# Shaping a nanobody against a helix-turn-helix protein

The target, an HTH cro/C1-type domain-containing protein from Rhodobacterales: MSKKPHEETRLAKYIERRVLELKARKSQLQIAGEAGFPNANMVTMIKNGSSKLALDRVPSMARSLECDQAYLMGLA

The starting nanobody (VHH): QVQLVESGGGLVQAGGSLRLSCAASRRLSDIDAMAWFRQAPGKEREFVAKIDMSDGSTTYGDSVKGRFTISRDNAEYLVYLQMDSLKPEDTAVYYCAAIKLDYGYGYFGGPTYWGQGTQVTVSS

Co-folded model of the target and the binder:
């Protein structure tokens, strides 16, 4: 039975949690824009395990998710 | 809790080499990864290198790949960053970080620990 390539990673689960924690004041579209992604689908794909987070995006993603860059790098 | 102290920074000419050390206050046996970051004036902090403490595998930022090497001592008290072929754009404060991915079973979001930083200046 095949799974999405990154579905069960700590990274995917953590990003999903952070997106939910920020929902009251920052949309997924805002998170994607601040991280430098062309559209919000990239954030959706990372948080549900369909894509991995490129290492060069970790700093901007940590800033947009308002989380520790070293922790996010540890997950990636 | 672990305390980290970086050392080995200084002034070096372009093309030169420098070795940074990160000394831990205790053995790093419960740390999942060690990493180096750097921050130049007026810029955001950027990833430099990471070593996975379970298997020793390493990951590098694109700007330093092939020039920098992260390693650790056998006793797991020290992490090193060997920096070769240094360029003026490598000028920054370099920070060591210790990363725990979990506080324990079933919960992630574990602590990270940061050193105070050491200045590296590369002159042309």
């Amino acid at each position: 039975m095949s799974k999405k390539p990154h579905e069960e990673t700590r990274l995917a689960k953590y990003i999903e949690r952070r997106v939910l924690e920020l929902k009251a004041r920052k949309s997924q579209l805002q998170i994607a824009g601040e991280a430098g992604f062309p559209n919000a689908n990239m954030v959706t794909m990372i948080k549900n395990g369909s894509s991995k987070l490129a290492l060069d995006r970790v700093p901007s993603m940590a800033r947009s998710l308002e989380c520790d860059q070293a922790y996010l790098m540890g997950l990636a | 809790q672990v305390q980290l102290v970086e050392s080995g920074g200084g002034l070096v000419q372009a093309g030169g080499s420098l070795r940074l050390s990160c000394a831990a206050s205790r053995r790093l046996s419960d740390i999942d990864a060690m990493a180096w970051f750097r921050q130049a004036p007026g810029k955001e902090r950027e990833f430099v290198a990471k070593i996975d403490m379970s298997d020793g595998s390493t990951t590098y930022g694109d700007s330093v790949k092939g020039r920098f090497t992260i390693s650790r001592d056998n006793a797991e008290y020290l992490v090193y960053l060997q920096m070769d072929s240094l360029k003026p754009e490598d000028t920054a404060v370099y920070y060591c970080a210790a990363i725990k991915l979990d506080y324990g079973y079933g919960y992630f979001g574990g602590p990270t620990y940061w050193g105070q930083g050491t200045q590296v200046t590369v002159s042309s």

The site is mostly helical. It includes the target's Arg10, Lys13, Tyr14 and Arg17, a stretch from Leu55 to Arg63, and the run from Asp68 to Ala76. Numbering is sequential along each chain and follows no antibody scheme.

All structures and binding effects here are model predictions, and experiments might show something different. Each variant is made from the best design so far, the current lead, and compared with it. The first lead is the starting nanobody, which has no reliable placement on the target, so its residues have no contacts to report.

## The binder's CDR3 and CDR2 loops

What does arginine do in place of both Lys100 and Gly104 in CDR3?

Result: The pair is predicted to diminish binding and is dropped. The binder still has no dependable pose, so contacts offer no explanation.

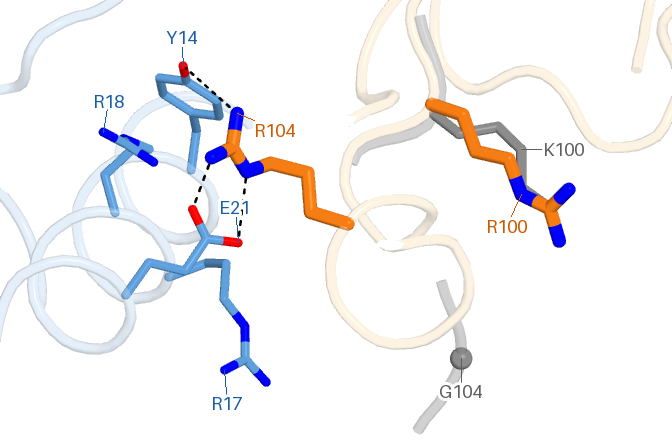
Arginines replace Lys100 and Gly104 near target Tyr14, Arg17, Arg18 and Glu21, with the old binder laid onto the new pose, old side chains gray, new ones orange and target residues blue. Throughout, dashed lines are the polar contacts of just the one model drawn; the text follows the consensus of the predictions, so the two can differ.

How does the binder fare with tryptophan in place of Leu101 and leucine in place of Thr112?

Result: These larger, hydrophobic CDR3 side chains are predicted to diminish binding. Placement remains uncertain, and the lead stands.

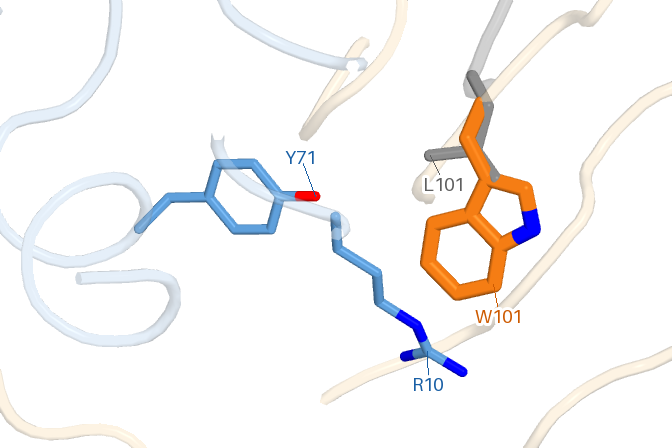
Tryptophan replaces Leu101, with target Arg10 and Tyr71 and the old binder overlaid on the new pose.

What about asparagine in place of Leu101 and tyrosine in place of Thr112?

Result: This combination is also predicted to diminish binding and is discarded, with no trustworthy pose to show why.

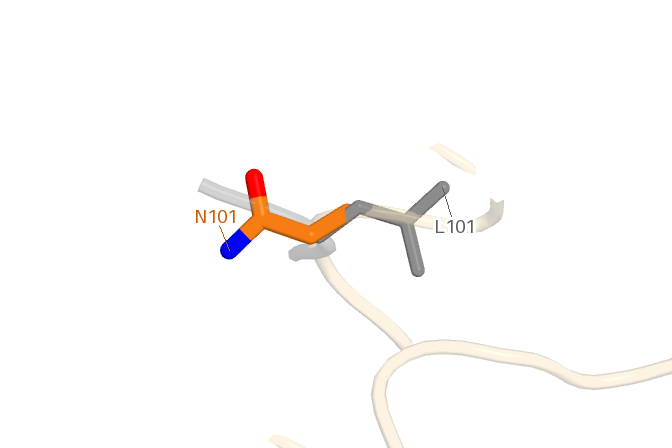
Asparagine replaces Leu101, with the old binder overlaid on the new pose and no target residue near enough to draw.

What follows from tyrosine in place of Lys100 and methionine in place of Leu101?

Result: The variant, which loses a positive charge, is predicted to diminish binding. Its position is unresolved, and neither substitution stays.

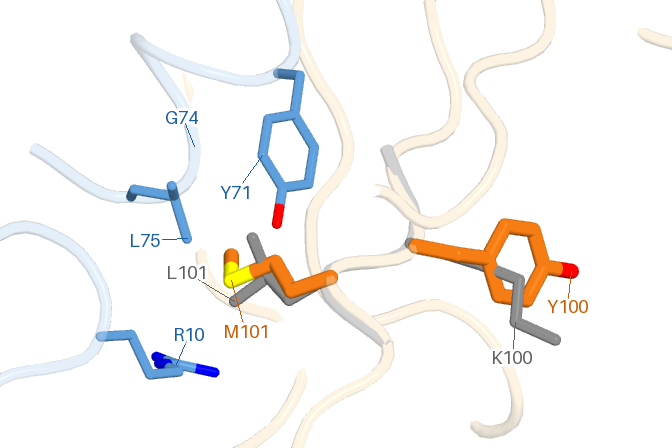
Tyrosine replaces Lys100 and methionine replaces Leu101, with target Arg10, Tyr71, Gly74 and Leu75.

What happens with valine in place of Lys50 in CDR2 and glutamine in place of Phe108 in CDR3?

Result: Together they are predicted to diminish binding, again without a reliable pose. The lead keeps its lysine and phenylalanine.

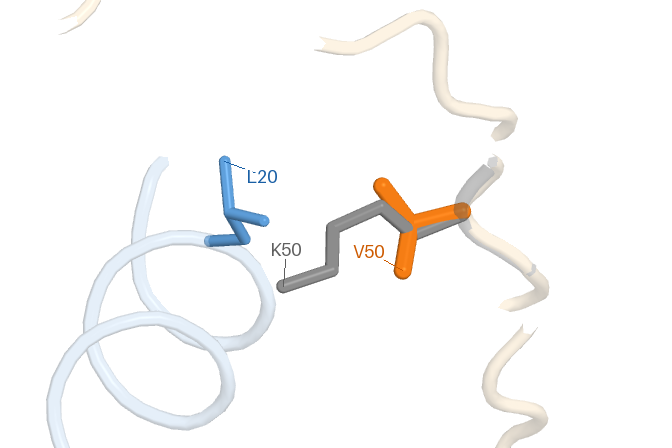
Valine replaces Lys50, with target Leu20 and the old binder overlaid on the new pose.

## Along CDR3

What does tryptophan in place of Thr112 do alone?

Result: It is predicted to diminish binding and is dropped. No pose settles, but every variant that enlarges this position has fared worse, which may reflect a preference for a small side chain.

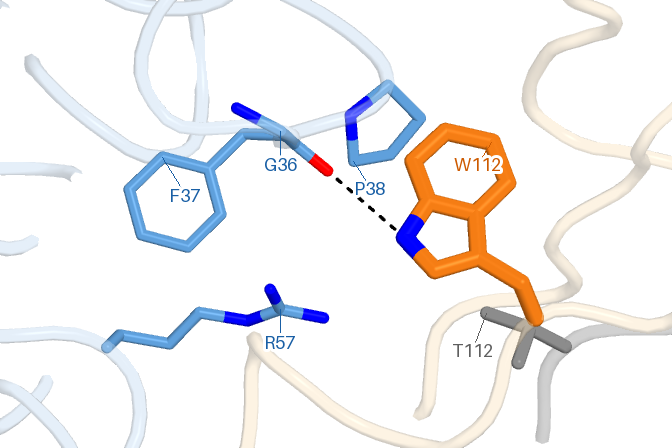
Tryptophan replaces Thr112, with target Gly36, Phe37, Pro38 and Arg57 and the old binder overlaid on the new pose.

How do phenylalanine in place of Leu101 and tryptophan in place of Gly109 compare with the lead?

Result: The added rings are predicted to diminish binding and are not kept. The model gives no dependable contacts for either.

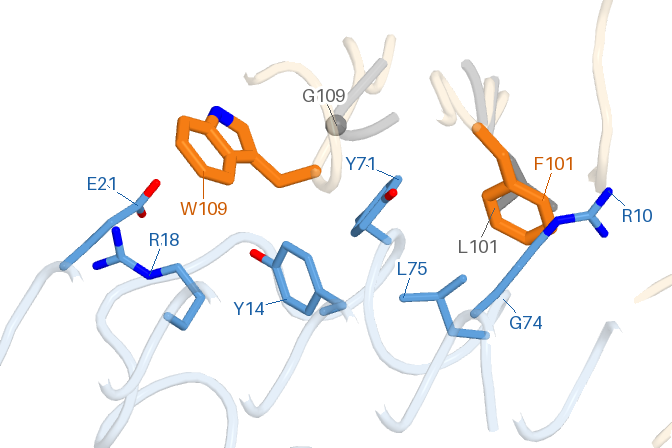
Phenylalanine replaces Leu101 and tryptophan replaces Gly109, with target Arg10, Tyr14, Arg18, Glu21, Tyr71, Gly74 and Leu75.

What is the effect of serine in place of Ile99?

Result: Serine is predicted to diminish binding, so isoleucine stays. The position may need more nonpolar surface than serine offers, though no firm pose supports that inference.

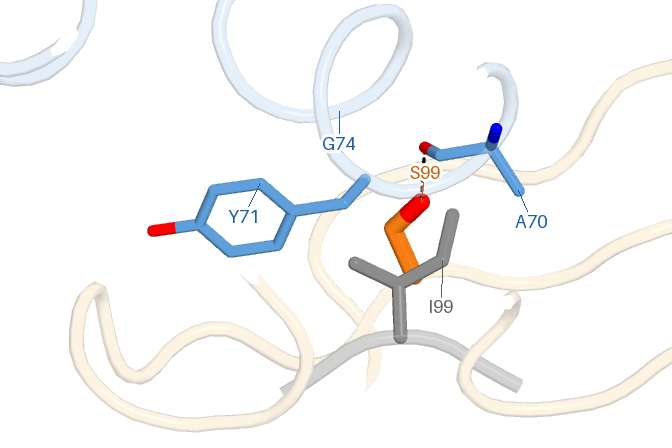
Serine replaces Ile99, with target Ala70, Tyr71 and Gly74.

What comes of arginine in place of Leu101 and valine in place of Phe108?

Result: The pair is predicted to diminish binding and is set aside, with placement still in doubt. Every variant lacking Leu101 has fared worse, but each carries a second substitution that could be responsible.

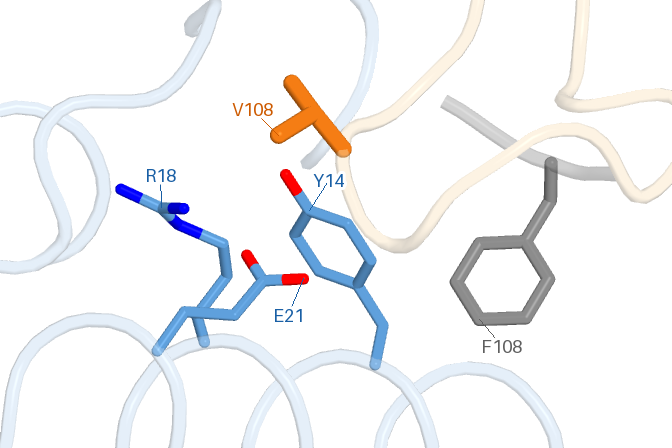
Valine replaces Phe108, with target Tyr14, Arg18 and Glu21 and the old binder overlaid on the new pose.

How does the loop respond to glutamine in place of Asp102 and glycine in place of Phe108?

Result: Removing the charge and the ring together is predicted to diminish binding. No credible pose emerges, and both changes are discarded.

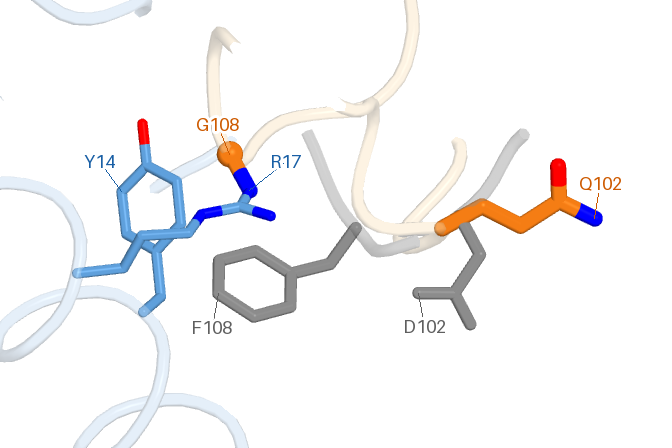
Glutamine replaces Asp102 and glycine replaces Phe108, with target Tyr14 and Arg17 and the old binder overlaid on the new pose.

What does proline, which restricts the backbone, do in place of the flexible Gly109?

Result: Predicted binding is about unchanged. The proline rests against the target's Tyr71, but this contact brings no clear advantage, and the lead keeps glycine.

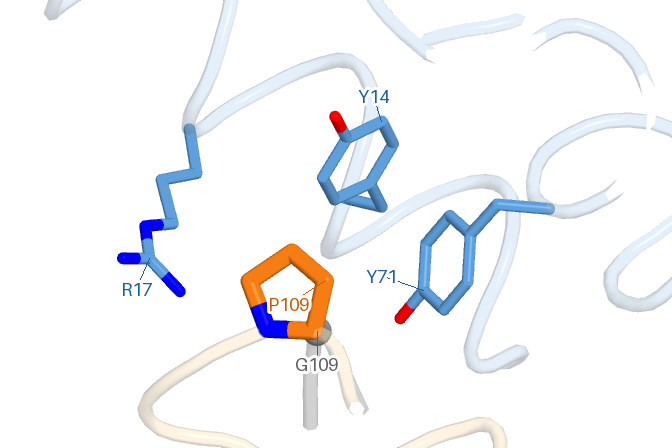
Proline replaces Gly109, with target Tyr14, Arg17 and Tyr71.

What happens with glycine in place of both Tyr103 and Phe108?

Result: Stripping these rings is predicted to diminish binding, and the variant is dropped. Its pose is too uncertain to explain the loss.

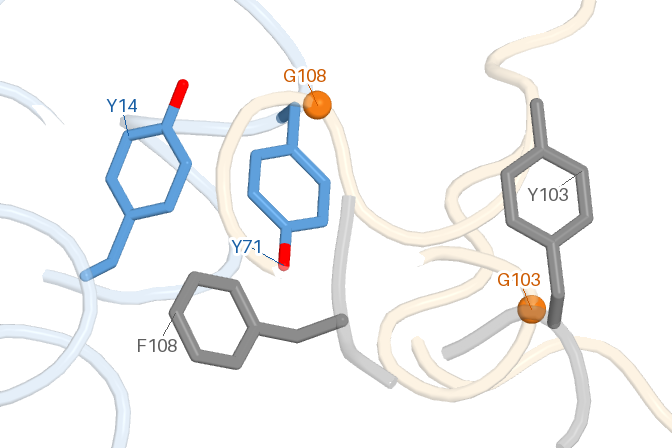
Glycines replace Tyr103 and Phe108, with target Tyr14 and Tyr71 and the old binder overlaid on the new pose.

## The base of CDR3

What do valine in place of Ala97 and lysine in place of Pro111 do? Neither original residue has a known target partner.

Result: The pair is predicted to boost binding and becomes the current lead. The binder now has a defined position, with Val97 grazing the target's Ala70 and Lys111 brushing its Tyr71. Such faint contacts hardly explain the gain. Losing the proline may let the loop adopt a more suitable shape, but neither substitution is tested alone.

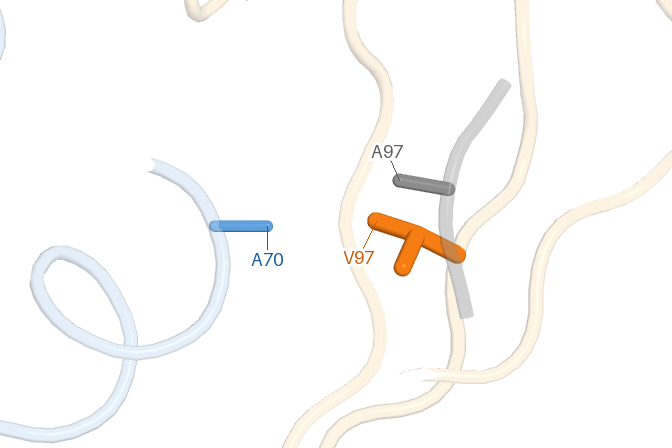
Valine replaces Ala97, with target Ala70.

What about valine in place of Ile99, which in this lead lies against the target's Tyr71 and Gly74?

Result: The shorter side chain is predicted to boost binding and is carried forward. Val99 keeps the Tyr71 contact and lets go of Gly74, and the binder shifts. Its Ala35 now meets target Met73. Framework Phe37 moves from target Gln69 and Ala70 to Pro59, while framework Phe47 moves from target Met73 to Asp56. Valine probably allows a better seating while keeping the nonpolar surface that serine lacks.

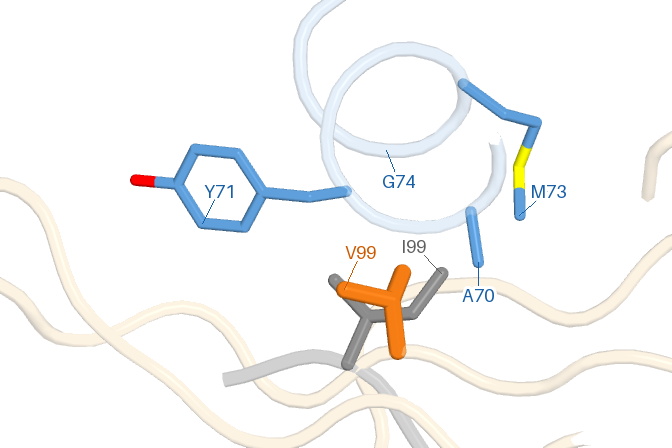
Valine replaces Ile99, with target Ala70, Tyr71, Met73 and Gly74.

## CDR3 and neighbouring CDR1

How do glycine in place of Tyr103 and histidine in place of Tyr105 fare? Tyr103 leans on the target's Arg10, while Tyr105 has no lasting target contact.

Result: Binding is predicted to stay about level, so the lead is unchanged. Gly103 only skims Arg10, and His105 finds no steady partner. Neither tyrosine ring appears essential, although opposing effects could cancel.

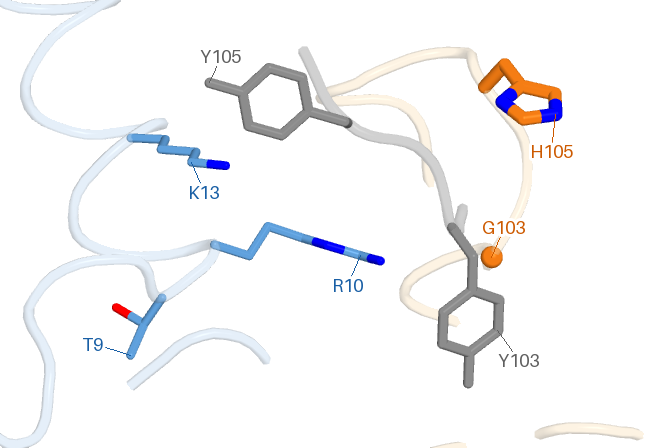
Glycine replaces Tyr103 and histidine replaces Tyr105, with target Thr9, Arg10 and Lys13.

What follows from alanine in place of Val97 and valine in place of Tyr107? Val97 currently sits against the target's Ala70, and Tyr107 makes no consistent target contact.

Result: This variant is predicted to boost binding and takes over as the current lead. The restored Ala97 just reaches Ala70, while Val107 forms a backbone hydrogen bond with target Arg10. Elsewhere, the binder's Ala33 gains contact with target Met73, Phe37 with Gln69, and Phe47 with Pro59. Less bulk may let the surfaces settle together, but the credit cannot be divided between the substitutions.

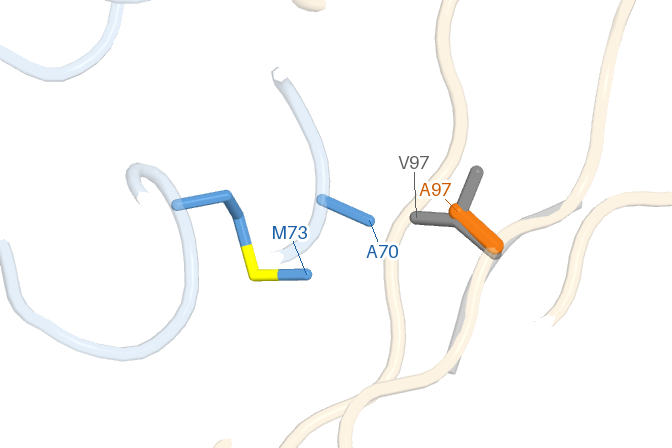
Alanine replaces Val97, with target Ala70 and Met73.

What happens with threonine in place of Ala35 in CDR1 and isoleucine in place of Val99? Ala35 touches the target's Met73, and Val99 now touches its Ala70 and Tyr71.

Result: The pair is predicted to diminish binding sharply and is rejected. Thr35 still meets Met73, and Ile99 keeps Tyr71 but loses Ala70. Met73 also loses the binder's Ala33 and gains its Phe47. Extra bulk probably disturbs a close fit, consistent with the earlier preference for valine at 99, though threonine's polar hydroxyl may contribute too.

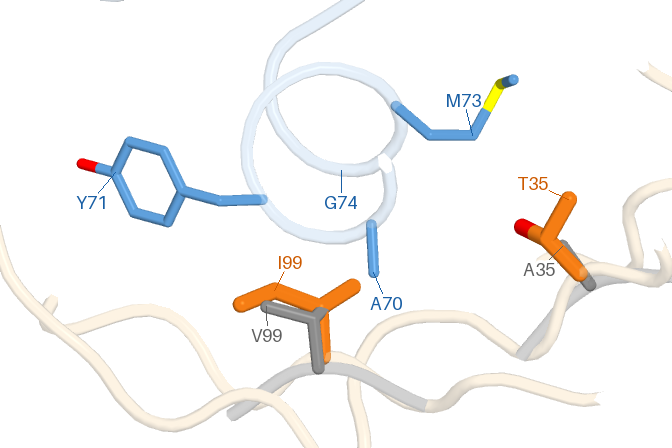
Threonine replaces Ala35 and isoleucine replaces Val99, with target Ala70, Tyr71, Met73 and Gly74.

## The whole interface

The best design overall has valine in place of Ile99, valine in place of Tyr107 and lysine in place of Pro111. Together these are predicted to boost binding greatly over the start, with moderate confidence in the modelled interface.

Its sequence: QVQLVESGGGLVQAGGSLRLSCAASRRLSDIDAMAWFRQAPGKEREFVAKIDMSDGSTTYGDSVKGRFTISRDNAEYLVYLQMDSLKPEDTAVYYCAAVKLDYGYGVFGGKTYWGQGTQVTVSS

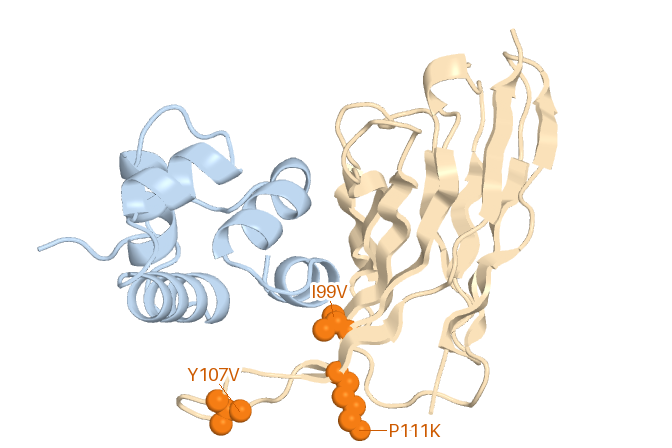
The final complex, with the target pale blue, the binder pale orange and side chains that differ from the start as orange spheres.

The predictions favor a close, largely nonpolar fit around the target's Ala70, Tyr71 and Met73. The binder's Ala33 and Ala35 meet Met73, Val99 covers Ala70 and Tyr71, and Leu101 lies against Tyr71 and Leu75. Framework aromatics extend this surface, with Phe37 on target Pro59, Gln69 and Met73, and Phe47 on target Leu55, Asp56 and Pro59.

Polar groups complete the modelled interface. The binder's Lys50 hydrogen bonds to the backbone of target Met73 and Ala76, its Thr112 and Trp114 hydrogen bond to target Asp68, and its Glu44 forms a salt bridge with target Arg63. Backbone hydrogen bonds link binder Asp102 and Val107 to target Arg10, and binder Gly109 to target Tyr71. The binder's Phe108 spans target Lys13, Tyr14 and Arg17. One possible weakness, untested here, is the like charge of binder Asp62 near target Asp56.

The clearest predicted preferences are for valine at binder position 99, over isoleucine and by inference serine, and for threonine over tryptophan at 112. Paired substitutions give weaker support for alanine at 35, leucine at 101, valine at 107, phenylalanine at 108 and lysine at 111. The predictions argue against adding bulk near the target's Ala70, Tyr71 and Met73, where compact nonpolar side chains appear to fit best.